Replacements in a minibinder against a bacterial HicB-like antitoxin domain

The surface covered by the binder lay in the N-terminal part of the target, a bacterial protein containing a HicB-like antitoxin domain. It comprised short strands, a small charged helix, part of a longer helix and the adjoining loops. The binder was a helical miniprotein of 91 residues.

Target sequence: MKDLSKYPFEIRPLSKKEGGGYMISFTDFSECISDGETIAEAIENGMDALQETIAALESLNMPVPEPDSGGSHSGKFIQRVPKSIHARLVMRAKQEDVSMNSLVLSILAESLGKREKV

Starting binder: DKDKLEKLLKRSFKFLKRLVRKADLDDDEKDKLIEALEKVFEKFSRKAERAKSGDLQRFAFRLFSLKQIVVAAVFGGNGDGSFLPFLERRV

Backbone model:
């Protein structure tokens, strides 16, 4: 049985537009998130979700990310972009003969690297 | 095992509906999103029940993808429902 306390998590407050409360996410997982009206409640709900996610992955013989792996979570998010930005990404990915995901990764990595130099 | 996947599916669906109900959206938009989520849940449940064990891993991956799409739509401040047909096709 995995030691659930070893998995790092992030908590952020939800805006009024988002319905208020707090969201918890486990950075090693792509889809392990929950919420609560208080920070304590968000953590409790998050640990329940974590346990259920791990149990499902194990029962399906799917890899369970190791604590502090970062990599299993870090490759996947969904962002809505304006149509003009989407079209530019599609065109450039085709020009460079890479997948859209590879192109976006390289753009993000370059941007984050420039800020880290300061 | 199908039991663990079903439990995760039910938790995820309950969480997604709670997010939609909490969001600052028109009641009509909320109703459309809830209806779409219920249709997707029903499709997932039927397919998961009939799936072979090798197919269950693919369904788990699709469930994870659907959660990301819905969370991004609700938390990204764009809950106009433009992703509803896209969600229905993902199943």
């Amino acid at each position: 049985m995995k030691d659930l306390s070893k998995y790092p998590f992030e908590i952020r407050p939800l805006s009024k537009k988002e319905g208020g409360g707090y969201m918890i996410s486990f950075t090693d997982f792509s889809e392990c998130i929950s919420d609560g009206e208080t920070i304590a409640e968000a953590i409790e709900n998050g640990m329940d979700a974590l346990q259920e996610t791990i149990a499902a992955l194990e029962s399906l013989n799917m890899p369970v990310p190791e604590p502090d792996s970062g990599g299993s979570h870090s490759g996947k998010f969904i962002q809505r972009v304006p149509k003009s930005i989407h079209a530019r990404l599609v065109m450039r990915a085709k020009q460079e003969d890479v997948s859209m995901n590879s192109l976006v990764l390289s753009i993000l990595a370059e941007s984050l690297g420039k800020r880290e130099k300061v | 095992d199908k039991d663990k996947l079903e439990k995760l599916l039910k938790r995820s669906f309950k969480f997604l509906k709670r997010l939609v109900r909490k969001a600052d959206l028109d009641d009509d938009e909320k109703d459309k999103l809830i209806e779409a989520l219920e249709k997707v849940f029903e499709k997932f449940s039927r397919k998961a029940e009939r799936a072979k064990s090798g197919d269950l891993q693919r369904f788990a991956f699709r469930l994870f993808s659907l959660k990301q799409i819905v969370v991004a739509a609700v938390f990204g401040g764009n809950g106009d429902g433009s992703f509803l047909p896209f969600l229905e096709r993902r199943v």

All structures and binding outcomes described here came from computational prediction, and none was measured experimentally. At each step, a script made replacements in the best binder so far, called the template, and the variant was compared with it.

Step 1. R11S was made in the binder's first helix and D24Q in the following loop. Neither original residue had assignable contacts, because the starting design could not be placed reliably on the target. Predicted binding improved, and the variant became the template. S11 formed a hydrogen bond with target E52, while Q24 lay against target K16 and K17 and made a backbone-to-backbone hydrogen bond with K17. The short serine may have fitted where arginine was too long, although the two replacements could not be credited separately.

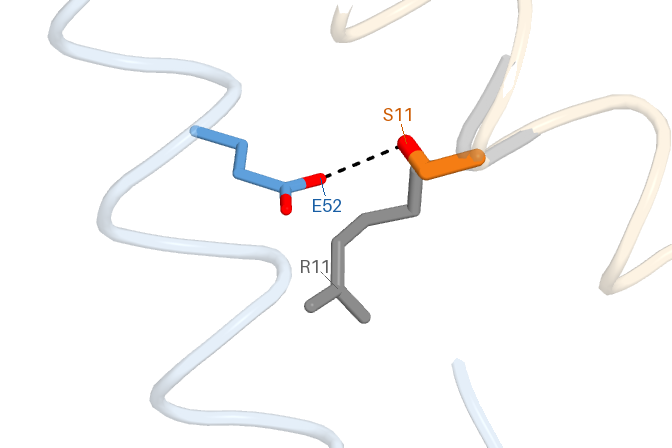
R11S beside target E52, with the old side chain in gray, the new one in orange and the target in blue. In every panel, a dashed line is a polar contact in that particular model; the description keeps to bonds found in a majority of the models.

Step 2. F15H altered a first-helix residue that rested on the target strand at I33, S34 and D35, and F83T altered a fourth-helix residue touching target S102. The variant looked like a far worse binder in the prediction and was discarded. No dependable placement remained. Both replacements exchanged a phenyl ring for a smaller, more polar group, so lost hydrophobic contact at either site could have been responsible.

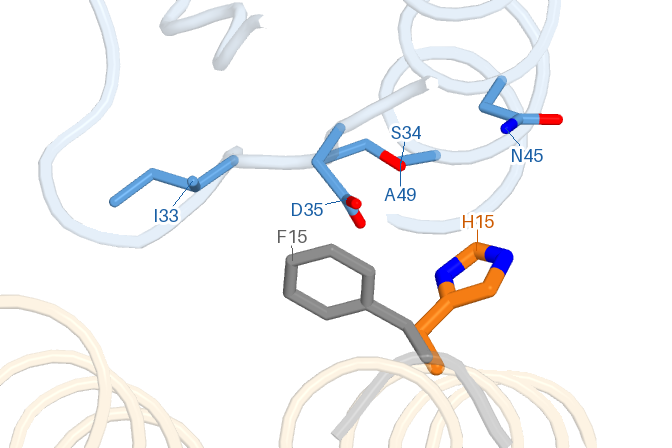
F15H with target I33, S34, D35, N45 and A49.

Step 3. Q68K and F75L both lay in the third helix. Q68 had touched target S30 and hydrogen-bonded to its backbone, and F75 had covered target L14, E18 and M23. With these introduced, the model predicted tighter binding, and both were kept. L75 retained the same partners, suggesting that this patch did not require an aromatic ring. K68 lay against target E31, where a positive charge was plausibly favorable. The gain came despite the loss of the salt bridge from binder K22 to target E37 and of contacts from binder F64 and F86 to target E31 and E96, respectively.

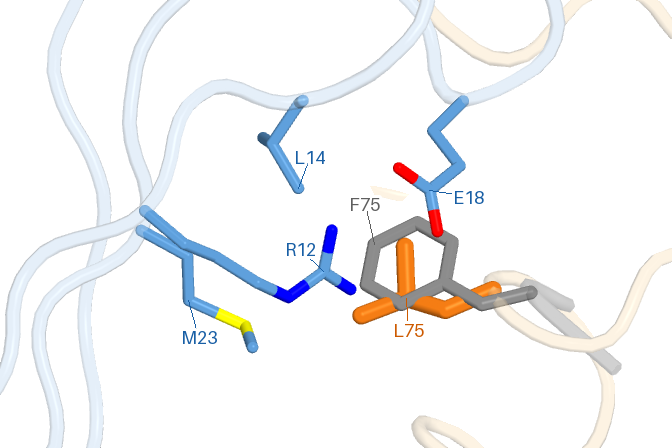
F75L with target R12, L14, E18 and M23.

Step 4. Q57R and F64Q were also made in the third helix. Q57 had hydrogen-bonded to the backbone of target L60 and touched M62, while F64 had rested on target L57. In simulations, the variant was predicted to bind far less favorably than the template, and it was dropped. The model could no longer position it with certainty. Putting a polar amide against a leucine was a plausible cause, but this step could not exclude the arginine.

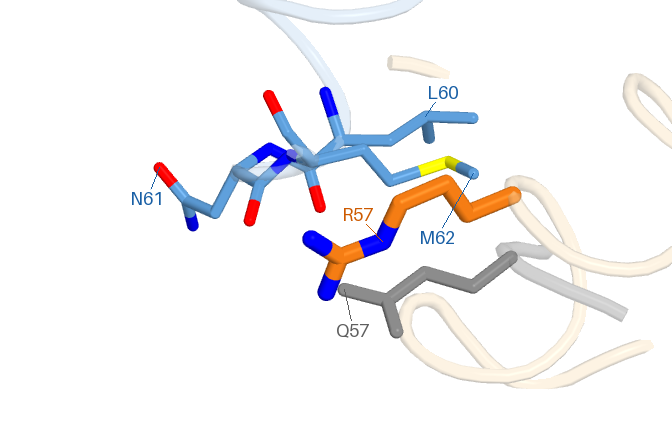
Q57R with target L60, N61 and M62.

Step 5. R18N, F64R and L75F were combined. R18 had formed a salt bridge with target D35, F64 had contacted target L57, and L75 had covered target L14, E18 and M23. The combination was expected to lower affinity sharply and was rejected. No reliable complex emerged. Since an earlier template had accommodated F75, the likelier causes were the removal of the charge facing D35 and the introduction of one beside L57.

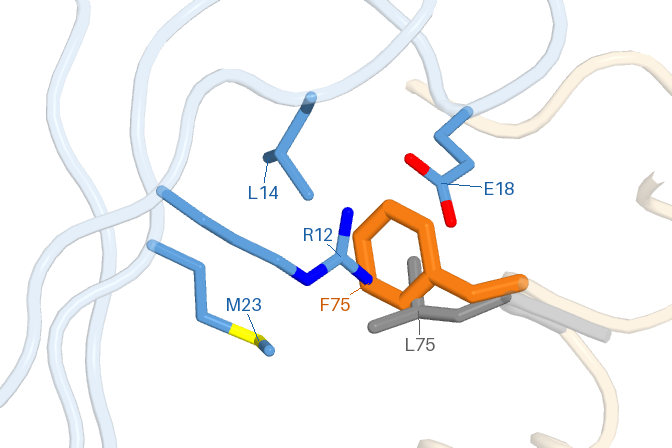
L75F with target R12, L14, E18 and M23.

Step 6. R18K, Q24N and K67I changed, respectively, the partner of target D35, the loop residue against target K16 and K17, and a third-helix lysine touching target E31. Predicted binding worsened greatly, and the template stood. The variant had no well-defined position. R18K and Q24N conserved chemical character but shortened the side chains, so reach may have mattered, while K67I removed a positive charge beside a glutamate.

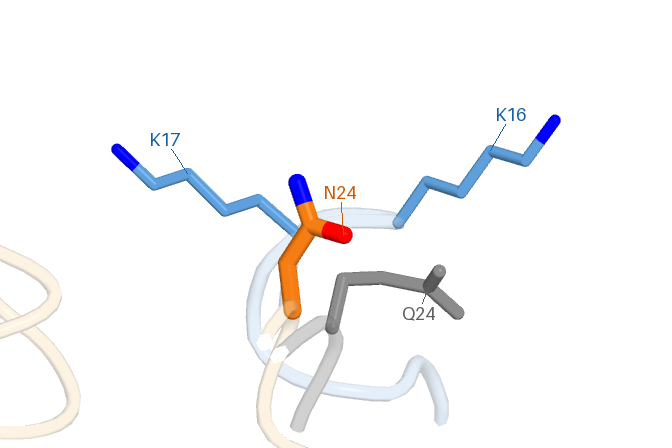
Q24N with target K16 and K17.

Step 7. K4P replaced a first-helix residue lying on target A55, A56 and S59, and S53L replaced a third-helix residue with no persistent contact. The modelled variant looked like a better binder and became the template. P4 kept the lysine's partners, and L53 reached target L60. Binder F64 regained target E31, while binder K68 moved from E31 to S30. Proline is often tolerated in the first turn of a helix, and the added leucine contact may have extended the hydrophobic interface.

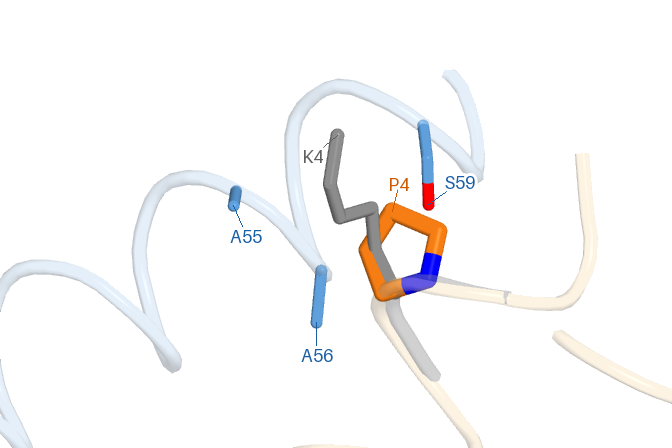
K4P with target A55, A56 and S59.

Step 8. A60Q and K67E were made in the third helix, where A60 had touched target M62 and K67 now hydrogen-bonded to the backbone of target E31. With this pair, the prediction showed much looser binding, and neither was retained. The binder's placement became uncertain. Glutamate could not donate the lysine's hydrogen bond and may have been repelled by E31, while glutamine brought a polar group to a nonpolar contact.

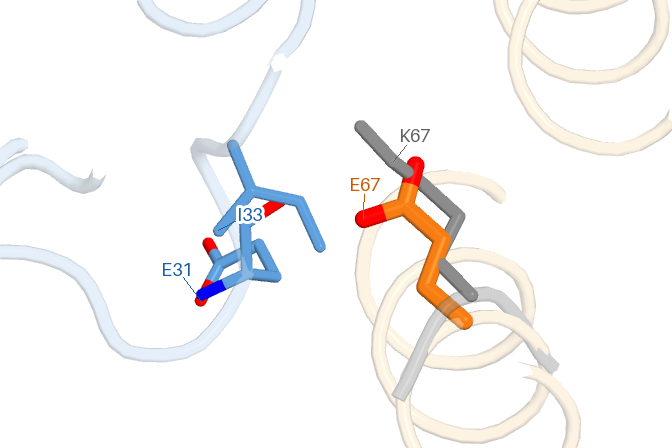
K67E with target E31 and I33.

Step 9. F15Y, R18L, Q57T and F61L were introduced together. F15 and R18 had engaged the target strand from I33 to D35, Q57 had bonded to the backbone of target L60, and both Q57 and F61 had touched target M62. The variant was computed to bind far less favorably and was set aside. It yielded no trustworthy arrangement. Leucine could not preserve the D35 salt bridge, and threonine was probably too short for the backbone bond, but no single cause could be isolated.

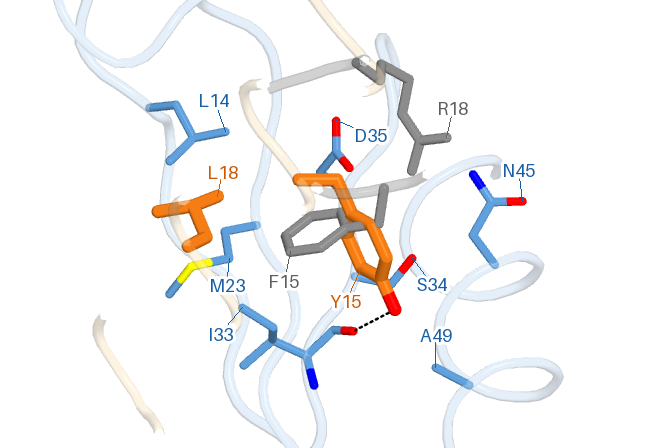
F15Y and R18L with target L14, M23, I33, S34 and D35.

Step 10. K22S, L53I and Q57W came next. K22, in the first helix, had touched target G19, hydrogen-bonded to the G20 backbone and formed a salt bridge with D35. L53 had contacted target L60, and Q57 target L60 and M62. These replacements were expected to reduce affinity severely and were not kept. The model settled on no reliable binding mode. Serine lacked the lysine's reach and charge, and tryptophan may have crowded its site.

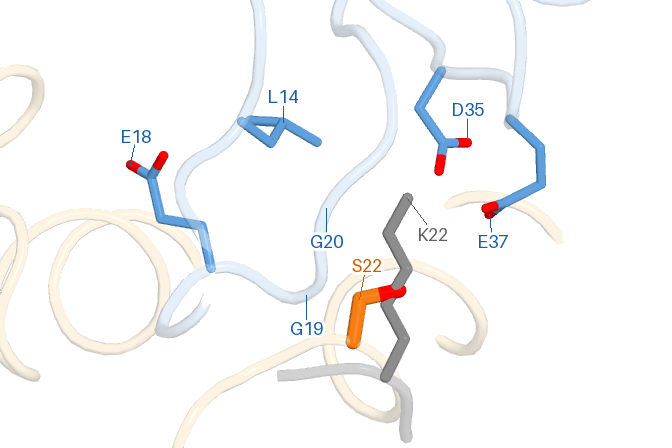
K22S with target E18, G19, G20, D35 and E37.

Step 11. D1S, R50K, A60L and G76A were combined. The backbone of D1 had hydrogen-bonded to target S59 and A60 had touched target M62, whereas R50 and G76 had no stable contacts. Computed binding improved, and all four were carried forward. The binder shifted, and its new L60 met target A56, L57, L60 and M62. S1 only grazed target S59, binder L5 lost target L60, and K50 and A76 made no lasting contact. Fuller coverage of the hydrophobic patch by leucine was the most apparent explanation, though it was not tested alone.

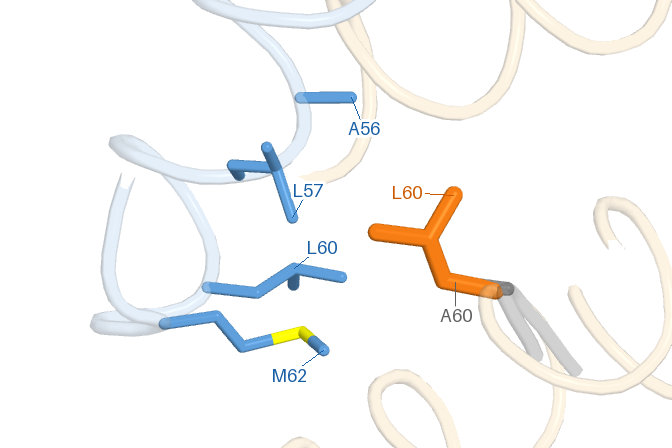
Binder A60L with target A56, L57, L60 and M62.

Step 12. A23M and G77A altered binder loops, and L56A the third helix. A23 had brushed target K17, E18 and G19, L56 had rested on target L60, and G77 had no regular partner. The variant looked like a worse binder in the model and was rejected. A77 reached target K17 and binder K22 gained target L14, but M23 held no contact and binder A56 scarcely reached target L60. Binder Q24 lost its K16 contact and its backbone bond to K17, and binder L60 lost target A56. Thinner hydrophobic packing and a loosened loop probably outweighed the gains.

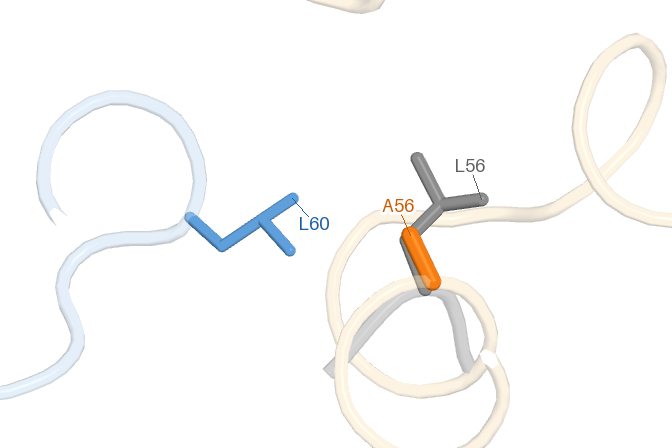
Binder L56A with target L60.

Step 13. L53K and K68Y replaced third-helix residues that had touched target L60 and S30, respectively. Introducing them gave much looser predicted binding, so the template was unchanged. K53 made no sustained contact, and Y68 lay against target L105, outside the original site. The variant had given up a hydrophobic contact and a positive charge near target E31, and either loss may have mattered.

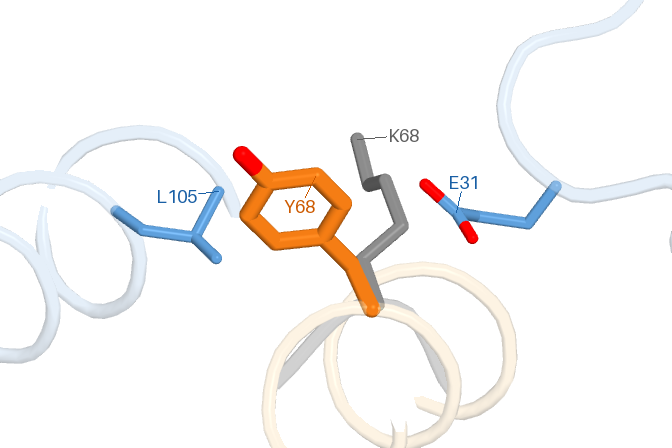
K68Y with target E31 and L105.

Step 14. A23V, E49A and F61L were made together. A23 had only skimmed target K17 to G19, E49 in the second helix had no consistent contact, and F61 had touched target M62. In simulations, the variant was predicted to bind more favorably, and it became the template. V23 settled against target E18, L61 kept M62, A49 remained uninvolved, and binder K67 gained a hydrogen bond to the backbone of target I33. Compact valine may have suited the loop better than the methionine tried before. The result also made F61L an unlikely cause of the loss in step 9.

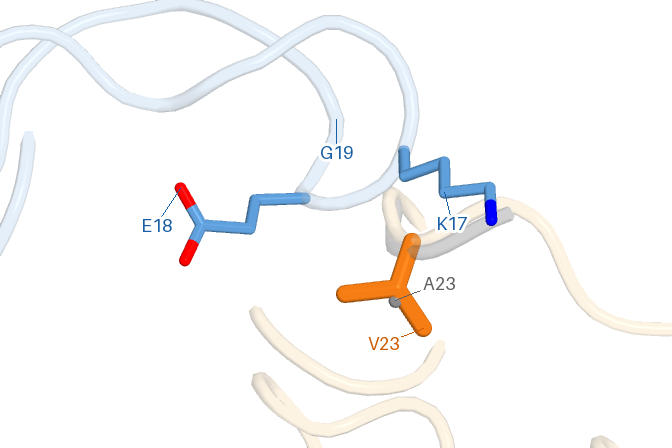
A23V with target K17, E18 and G19.

Step 15. Q57R, S65E and F86Y were combined. Q57 had bonded to the backbone of target L60 and touched M62, while S65 and F86 had no enduring contacts. The replacements were expected to leave affinity essentially intact, and the template was retained. R57 preserved the glutamine's interactions and also lay against target L60. E65 found no partner, and Y86 reached target L112 and E116 without evident net benefit. This tolerance of arginine pointed to F64Q as the likelier cause in step 4, although the template had since changed.

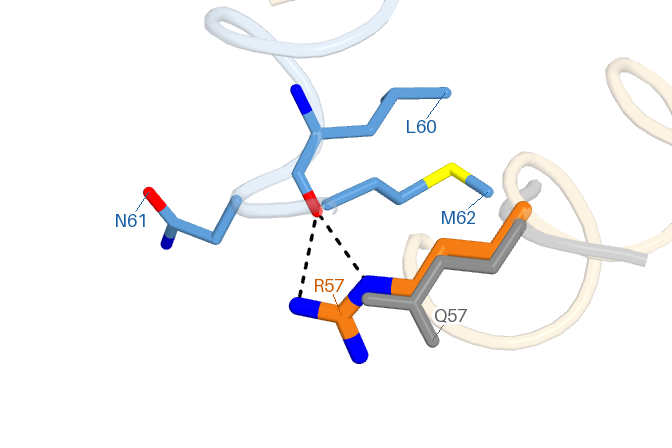
Q57R with target L60, N61 and M62.

Step 16. D3E, Q57R and P85E were introduced. Of the original residues, only Q57 had steady contacts, with target L60 and M62. Predicted binding held about level, and the template remained. R57 again kept the backbone bond, E3 and E85 did not engage the target, and binder K67 lost its bond to target I33. Position 57 apparently accepted either long hydrogen-bond donor.

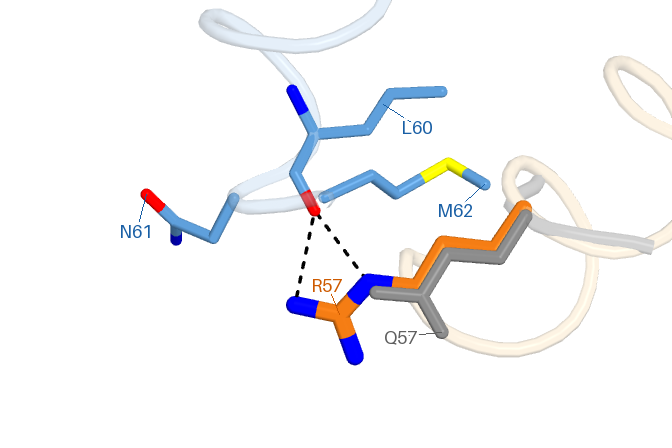
Q57R beside target L60, N61 and M62.

The best design was that of step 14, which accumulated the replacements of steps 1, 3, 7, 11 and 14. It was predicted to bind far better than the starting design, with a confidently modelled interface.

Final binder: SKDPLEKLLKSSFKFLKRLVRKVQLDDDEKDKLIEALEKVFEKFSRKAAKAKLGDLQRFLLRLFSLKKIVVAAVLAGNGDGSFLPFLERRV

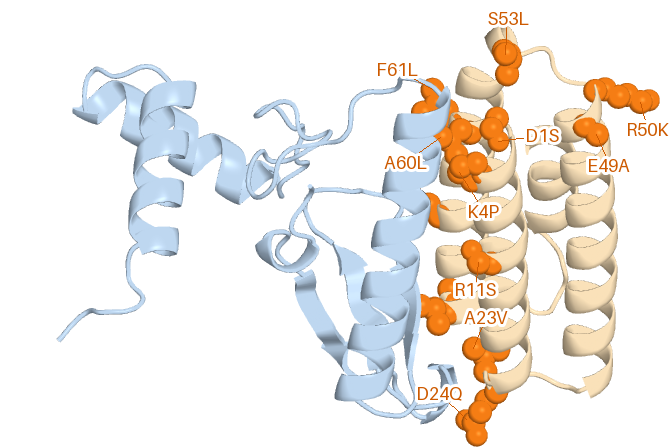
The final complex, with the target in pale blue, the binder in pale orange and side chains that differ from the start as orange spheres.

Overall, the predictions favored hydrophobic coverage of the target patch formed by T53, A56, L57, L60 and M62, supplied by binder L8, L56, L60, L61 and F64. Around it, they favored P4 against target A55 and S59, K7 and a small hydrogen-bonding S11 at target E52, and glutamine or arginine at binder position 57 for the backbone of target L60. Along the target segment from S30 to E37, they favored F15 on the strand and long, positive side chains: R18 and K22 for target D35, K22 also for E37, K67 for the I33 backbone and K68 beside E31. Binder V23, Q24 and L75 suited the region formed by target L14, K16 to E18 and M23.

Because every variant carried several replacements, these preferences remained inferences. The predictions argued against polar or charged residues at binder positions 53, 60 and 64, against shrinking L56, against replacing F15 or R18, even conservatively, and against removing the positive charges at 22, 67 and 68.